Scientist: The target is UPF0146 protein SAMN04488065_1324, from Halobacteria.

Target sequence: MTAPRTDLADRLAAYDRLLEVGVGHRPEVAAALADAGATVTAIDVVDATVPDGVEFVRDDVVARRDAIEGGASPPEHYRVDAVYGLNLPAELQRPVLDVARAVGADFLFTTLGFEEPVVPVERESVGRETLYVARSR

Starting antibody Fv: VH: QVQLVQSGAEVKKPGASVKVSCKAFGYISIYDAIHWVRQAPGQGLEWVGWISAGAGKTNYAQKFQGRVTMTRDTSISTAYMELSRLRSDDTAVYYCARVSYYYGGMDIWGQGTMVTVSS VL: DIQMTQSPSSVSASVGDRVTIACRASESVDQFYNWYQQRPGKAPQLLIYAADDLHSGVPSRFSGSGSGTDFTLTINSLQPEDFATYYCQQQYNGSITFGGGTKLEIK

This is the structural model for those sequences.
Amino acid sequence: MTAPRTDLADRLAAYDRLLEVGVGHRPEVAAALADAGATVTAIDVVDATVPDGVEFVRDDVVARRDAIEGGASPPEHYRVDAVYGLNLPAELQRPVLDVARAVGADFLFTTLGFEEPVVPVERESVGRETLYVARSR
Amino acid sequence: QVQLVQSGAEVKKPGASVKVSCKAFGYISIYDAIHWVRQAPGQGLEWVGWISAGAGKTNYAQKFQGRVTMTRDTSISTAYMELSRLRSDDTAVYYCARVSYYYGGMDIWGQGTMVTVSS
Amino acid sequence: DIQMTQSPSSVSASVGDRVTIACRASESVDQFYNWYQQRPGKAPQLLIYAADDLHSGVPSRFSGSGSGTDFTLTINSLQPEDFATYYCQQQYNGSITFGGGTKLEIK
Repeated sequence: MTAPRTDLADRLAAYDRLLEVGVGHRPEVAAALADAGATVTAIDVVDATVPDGVEFVRDDVVARRDAIEGGASPPEHYRVDAVYGLNLPAELQRPVLDVARAVGADFLFTTLGFEEPVVPVERESVGRETLYVARSR
Repeated sequence: QVQLVQSGAEVKKPGASVKVSCKAFGYISIYDAIHWVRQAPGQGLEWVGWISAGAGKTNYAQKFQGRVTMTRDTSISTAYMELSRLRSDDTAVYYCARVSYYYGGMDIWGQGTMVTVSS
Repeated sequence: DIQMTQSPSSVSASVGDRVTIACRASESVDQFYNWYQQRPGKAPQLLIYAADDLHSGVPSRFSGSGSGTDFTLTINSLQPEDFATYYCQQQYNGSITFGGGTKLEIK
């Protein structure tokens, strides 16, 4: 198992309430944020185990984006300061951005490098990683 | 754990097409991708393209654009690569490989499928 | 496409030696590169991903270093099973290319 992404957690700790999209089996950043005092919810389309201090909700962010565009109120765990995704697939970038904008949150993500970002972003170097940032404004 | 098993060797004439299958046994995330890489006899590795396991999105190397089609059938956990208008320099072993979105490398490889193109 | 120039193309070494294999990208690829080992007649196997992270089950005598354009794979204290061909591969911004390979032969 690789070392925790300490620099990335430190950068994301600038936010008080966060939603992680696509946590999979990697809750280490969410756990570090919760340990630092943030409120963190993790979502995925498959069930995942998360440590105490992190809330997990099985959710499809694309379906959620569609419901919000159709007039549904966002659930409480979507009412955050930032939405982030680690190694986020390119097909999720636009739906997650749409949700983040609908709730007034920043959107931050990393990729595996296989595709260029498909949404407008600023690029930050965070430790040895590239973090892409789409601000709510 | 995860294993990729490819279809058997093929012998083709120039101008024909070949379709190679890659069946996954074990769990593949909808966010994973299946990559195709070929190796001509005595030569290095050459990337052909990838297909995402869930959405079926494809990305092809420019060299193969217009001649390659990658598909998948999620009901039988199988990816396919079809290469058309074959020529003798397409003779190679064709590998499929899984890329896990957790790690980003080609961490599971099929056994390879030899495709021989000869007149 | 980003070109990957791998050197040397072959190297002869003895069991116990330290070997370094270099790879140079034509433009920066950050940490979006991997290393593979291929034994004769076998499919490639992942050694190192994301520049310097060892894949599960890879012996600690293998290490990766570098970033941007210049990368190395180091094998400390060669073992008989290490005589194989090694490939670097980059995956920056939708471009995927392999280096030409380095054949490591027994001296």

All structures and binding effects here are computational predictions, with no experimental measurements behind them.

Numbering sequentially along the heavy (H:), light (L:) and unprefixed target chains, what does L:p.Asp53Leu + L:p.Gln91Leu do?

Colleague: L:Asp53 grazes Thr2, while L:Gln91 in CDR-L3 hydrogen-bonds to the Leu112 backbone and rests against Phe114. Predicted binding is weaker, with no reliable placement of the antibody. Leucine cannot make a side-chain hydrogen bond, which may matter, but neither replacement is isolated.

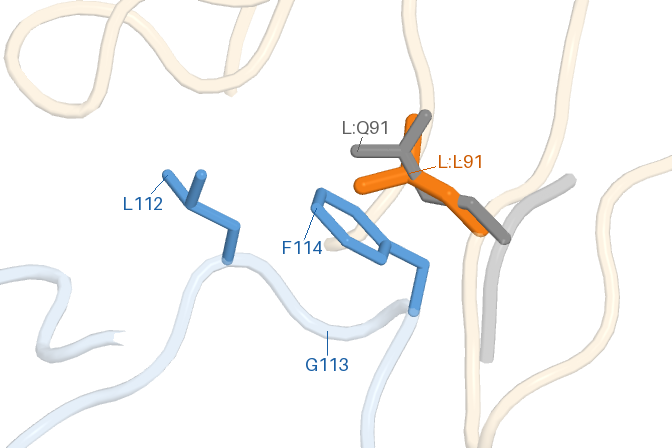
L:p.Gln91Leu is shown with the old side chain gray, the new one orange, and target residues Leu112, Gly113 and Phe114 blue. Each close-up shows one of several predicted models, with close polar atoms joined by dashes; some don't hold up in repeat predictions, and the text doesn't count them.

Scientist: What about H:p.His35Gln + L:p.Asn93Ala?

Colleague: H:His35 contacts Phe114; L:Asn93 touches Glu116 and bonds to Gly113, backbone to backbone. Predicted binding is about the same, so the start remains the current lead. Glutamine only brushes Phe114, and alanine keeps the Gly113 bond, which needs no particular side chain. A new H:Trp50 contact with Phe114 may compensate.

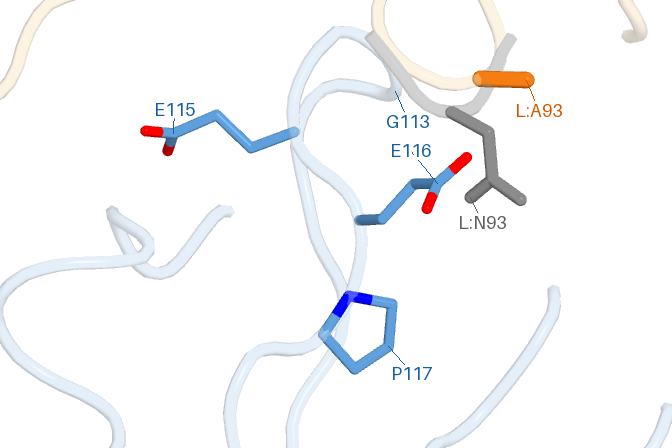
L:p.Asn93Ala is shown near Gly113, Glu115 and Glu116.

Scientist: And H:p.Val99Tyr + H:p.Gly104Tyr, in CDR-H3?

Colleague: H:Val99 lies against Phe114, and H:Gly104 skims Leu112 and Phe114. This variant is expected to be a much weaker binder. No dependable arrangement emerges; perhaps the added rings overcrowd this hydrophobic patch.

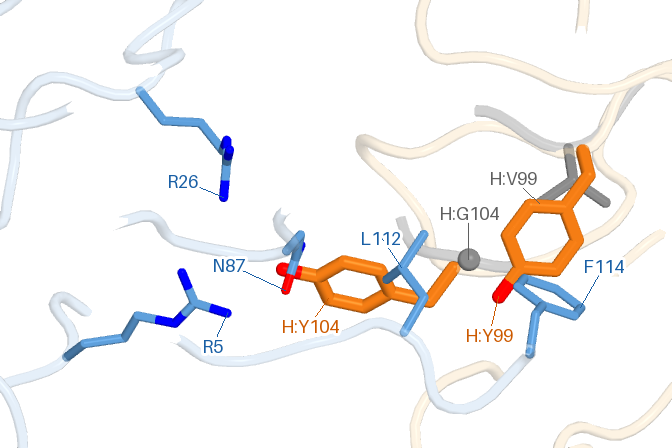
H:p.Val99Tyr + H:p.Gly104Tyr is overlaid on the earlier pose, near Asn87, Leu112 and Phe114.

Scientist: How does H:p.Ile30Trp + H:p.Tyr101Arg fare?

Colleague: H:Ile30 has no lasting contact, and H:Tyr101 only brushes Gly22, Arg26, Asp44, Asn87 and Leu112. The pair is predicted to improve binding and becomes the current lead. H:Arg101 bonds to the Asn87 and Leu88 backbones, contacts Pro89 and Leu112, and takes over the Glu115 salt bridge from H:Lys57. Tryptophan merely grazes Glu91, so the long, charged arginine seems the likelier contributor, though it is not isolated.

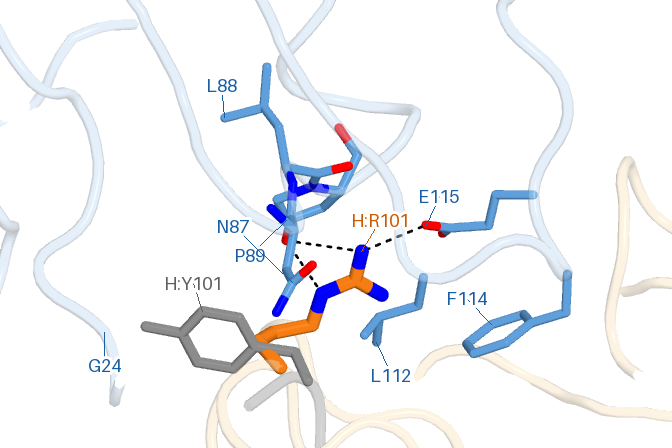
H:p.Tyr101Arg is shown among Asn87, Leu88, Pro89, Leu112 and Glu115.

Scientist: What happens with H:p.Val99Trp + L:p.Gln91Trp?

Colleague: Both old residues touch Phe114, and L:Gln91 bonds to the Leu112 and Phe114 backbones. The variant is far less likely to bind, by the model, and its placement is uncertain. Two bulky indoles may exceed the room around Phe114.

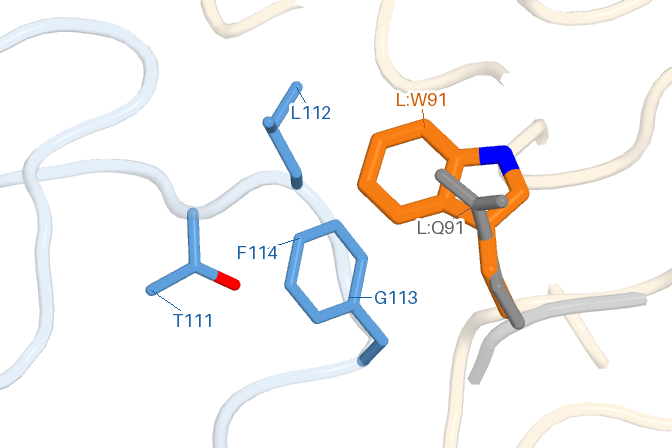
L:p.Gln91Trp is overlaid on the earlier pose, beside Leu112, Gly113 and Phe114.

Scientist: And H:p.Gly104Met alone?

Colleague: The glycine has only a glancing contact with Leu112. Predicted binding is much weaker, leaving no trustworthy contacts to inspect. Together with the earlier tyrosine variant, this suggests that the loop needs glycine's small size or backbone freedom.

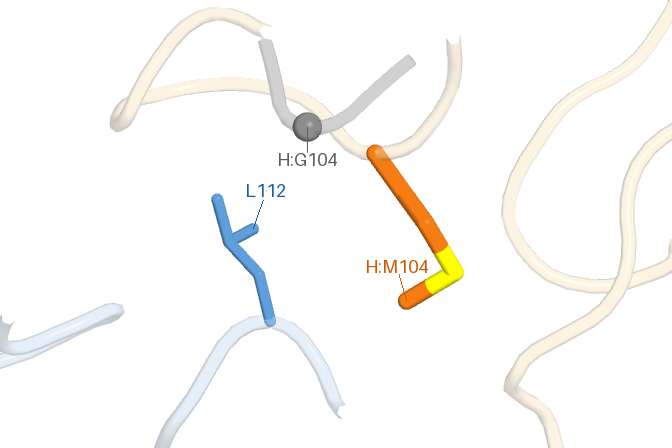
H:p.Gly104Met is shown beside Leu112.

Scientist: What about H:p.Tyr31Phe + H:p.Arg101Asn?

Colleague: H:Tyr31 in CDR-H1 rests on Pro89 and the helical Glu91 and Leu92; H:Arg101 reaches Asn87, Leu88, Pro89, Leu112 and Glu115. The pair is expected to hurt greatly, and no convincing complex results. Removing the hydroxyl, arginine's reach and charge, or both could be responsible.

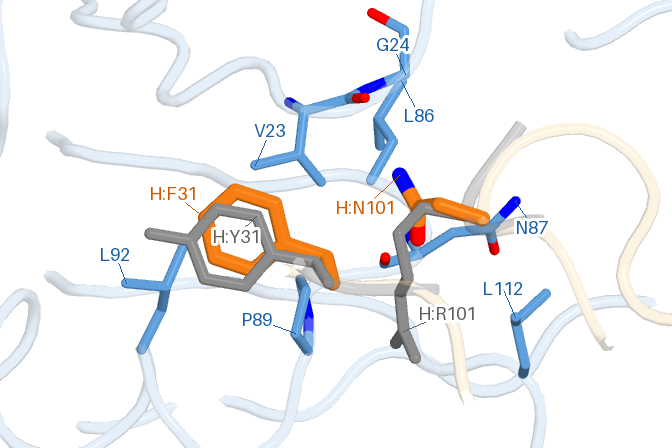
H:p.Tyr31Phe + H:p.Arg101Asn is shown near Asn87, Pro89, Leu92 and Leu112.

Scientist: And H:p.Arg101Lys + H:p.Tyr102Ile?

Colleague: The arginine has those same partners, while H:Tyr102 lies along Val23, Gly24 and His25. This is predicted to impair binding severely, with the orientation unresolved. Keeping a positive charge is apparently insufficient when both the guanidinium and the neighbouring ring go.

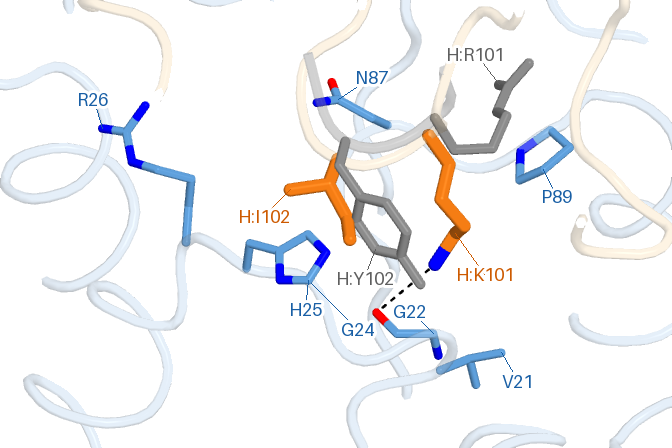
H:p.Arg101Lys + H:p.Tyr102Ile is shown near Gly24, His25, Asn87 and Pro89.

Scientist: What does L:p.Asp52Pro do in CDR-L2?

Colleague: The aspartate forms a salt bridge with Arg128. Predicted binding is essentially unchanged, and the current lead stays. Proline makes no persistent contact, so the bridge may contribute little, as often happens when water competes for the charges.

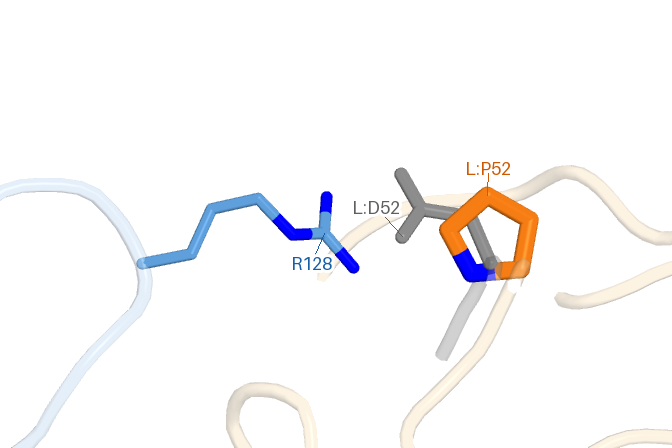
L:p.Asp52Pro is shown beside Arg128.

Scientist: And H:p.Ser52Lys in CDR-H2?

Colleague: The serine just reaches Glu91. This variant is expected to be a much stronger binder and becomes the current lead. Lysine forms salt bridges with both Glu91 and Glu115, so its length and charge probably suit this acidic pair. Meanwhile H:Arg101 releases Leu88, Leu112 and Glu115, H:Tyr102 gains a backbone hydrogen bond to Asn87, and H:Tyr103 meets Arg26.

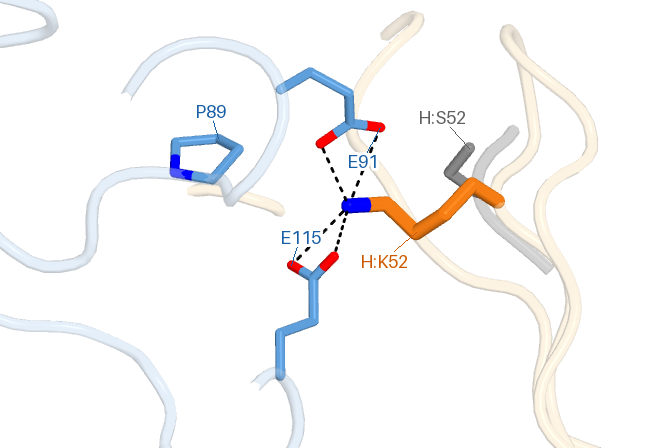
H:p.Ser52Lys is shown with Pro89, Glu91 and Glu115.

Scientist: How does H:p.Arg101Lys fare on its own?

Colleague: The arginine now rests against Pro89. Predicted binding is weaker. Lysine only skims Asn87 and Leu112, H:Tyr102 trades Gly24 and Asp44 for His25, and H:Tyr103 loses Arg26. Arginine's shape may help position the neighbouring loop residues.

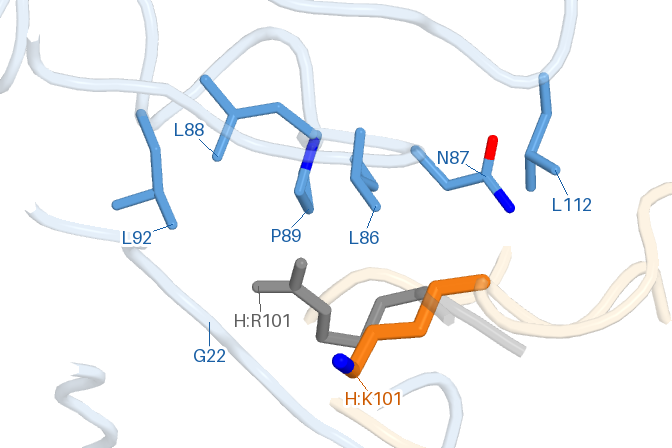
H:p.Arg101Lys is shown near Asn87, Pro89 and Leu112.

Scientist: What about H:p.Lys52Asn + H:p.Tyr103Pro?

Colleague: H:Lys52 bridges Glu91 and Glu115, and H:Tyr103 contacts Arg26. The model makes this variant far less likely to bind. Asparagine only grazes Glu91, proline has no stable partner, and H:Tyr102 loses Gly24, Asp44 and Asn87, although H:Arg101 regains Glu115. Losing lysine's charge probably matters, given the serine comparison, and proline may also distort CDR-H3.

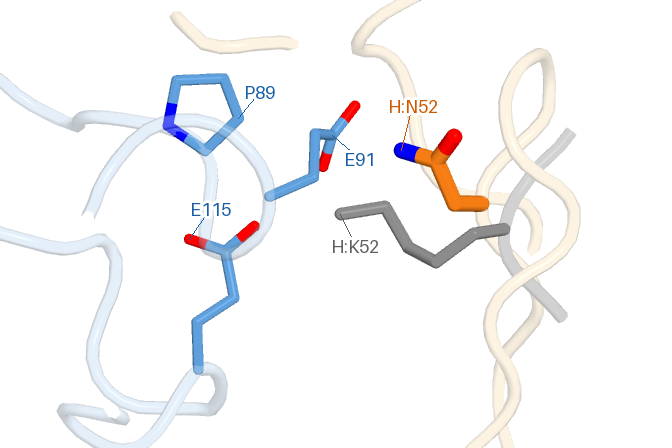
H:p.Lys52Asn is shown with Pro89, Glu91 and Glu115.

Scientist: And L:p.Gln91Tyr + L:p.Asn93Tyr?

Colleague: L:Gln91 engages Leu112 and Phe114, and L:Asn93 shares a backbone bond with Gly113. Predicted binding stays about level, so neither is kept. L:Tyr91 loses the Leu112 bond but touches Gly113 and retains the Phe114 backbone bond. L:Tyr93 keeps Gly113, contacts Glu116 and hydrogen-bonds to Arg123 and Tyr132. Gains and losses may cancel, and a ring evidently can fit at L:91.

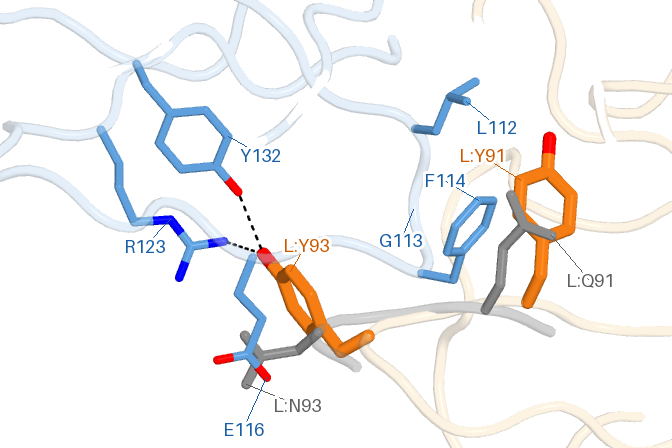
L:p.Gln91Tyr + L:p.Asn93Tyr is shown with Gly113, Phe114, Glu116, Arg123 and Tyr132.

Scientist: What happens with H:p.Tyr27Pro + H:p.Tyr103Asp?

Colleague: H:Tyr27 brushes Val46, and H:Tyr103 leans on Arg26. The pair is expected to help and joins the current lead. Proline makes no lasting contact, while aspartate hydrogen-bonds to His25 and forms a salt bridge with Arg26, which also bonds to framework residue L:Tyr49. Charge pairing is a plausible reason, though proline's share is unknown.

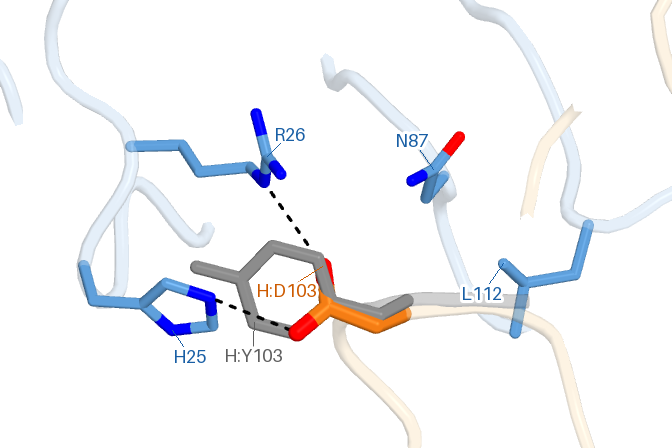
H:p.Tyr103Asp is shown beside His25 and Arg26.

Scientist: What about L:p.Gln31Ala + L:p.Phe32Tyr in CDR-L1?

Colleague: L:Gln31 lightly touches Arg128 and Glu129; L:Phe32 covers Leu112 and Gly113. Predicted binding is stronger, and both are carried forward. Alanine settles against Arg128 with a backbone-to-backbone bond. Tyrosine preserves the ring's contacts, adds Glu129 and bonds to the Thr130 backbone. A smaller residue beside an added hydroxyl may fit this strand more closely.

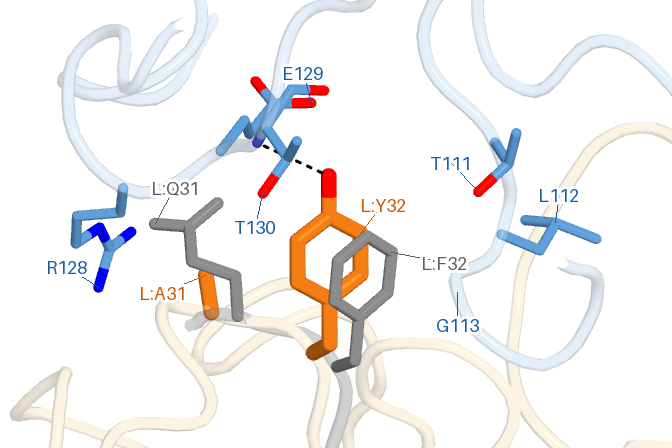
L:p.Gln31Ala + L:p.Phe32Tyr is shown with Leu112, Gly113, Arg128, Glu129 and Thr130.

Scientist: And H:p.Arg101Tyr + H:p.Tyr102Glu?

Colleague: H:Arg101 contacts Pro89; H:Tyr102 touches Gly24 and hydrogen-bonds to Asp44 and, through its backbone, Asn87. This is predicted to impair binding. Both new residues only skim Asn87 and Leu112, with tyrosine also grazing Pro89 and glutamate Arg26. Lost packing, and perhaps an acid placed near Asp44, could explain it.

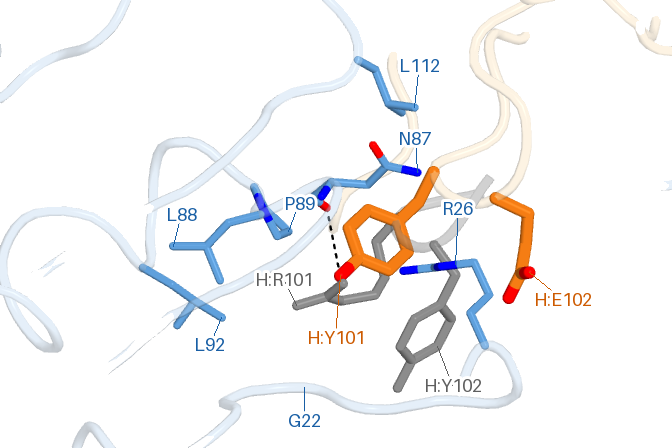
H:p.Arg101Tyr + H:p.Tyr102Glu is shown near Arg26, Asn87, Pro89 and Leu112.

Scientist: Which design ranks highest overall?

Colleague: The one carrying H:p.Tyr27Pro + H:p.Ile30Trp + H:p.Ser52Lys + H:p.Tyr101Arg + H:p.Tyr103Asp + L:p.Gln31Ala + L:p.Phe32Tyr. It is expected to be a much stronger binder than the start, with a confidently predicted interface.

Final sequence: VH: QVQLVQSGAEVKKPGASVKVSCKAFGPISWYDAIHWVRQAPGQGLEWVGWIKAGAGKTNYAQKFQGRVTMTRDTSISTAYMELSRLRSDDTAVYYCARVSRYDGGMDIWGQGTMVTVSS VL: DIQMTQSPSSVSASVGDRVTIACRASESVDAYYNWYQQRPGKAPQLLIYAADDLHSGVPSRFSGSGSGTDFTLTINSLQPEDFATYYCQQQYNGSITFGGGTKLEIK

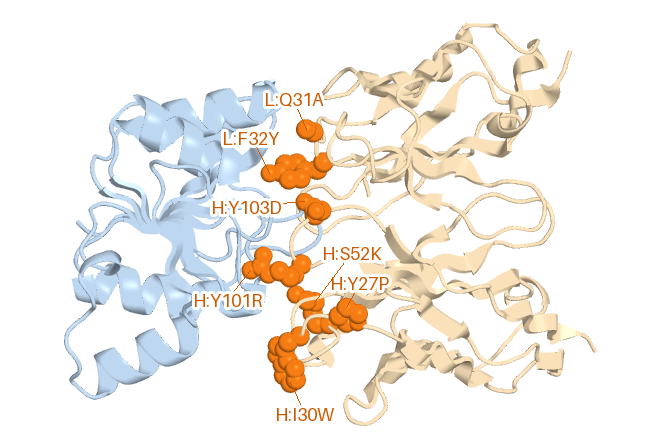
The whole complex is shown with the target pale blue, the binder pale orange and side chains differing from the start as orange spheres.

Scientist: So what does this target want from a binder?

Colleague: The predictions favor a snug enclosure for Phe114, formed by H:Ala33, H:His35, H:Trp50, H:Val99, L:Gln91 and L:Ile96, with CDR-L3 backbone bonds to Gly113 and Phe114. Around it they favor matched charges: lysine at H:52 for Glu91 and Glu115, the clearest single gain, and probably aspartate at H:103 for Arg26. Arginine is preferred to lysine at H:101. Tyrosines at H:31, H:102 and L:32 supply broad contact, the last two adding hydrogen bonds, and a small residue appears to suit L:31.

They argue against replacing H:Gly104 with a large residue, giving up H:Arg101 or H:Lys52, and, on evidence from paired replacements only, putting large rings at H:99 or removing the ring at H:102. L:52 and L:93 look more tolerant.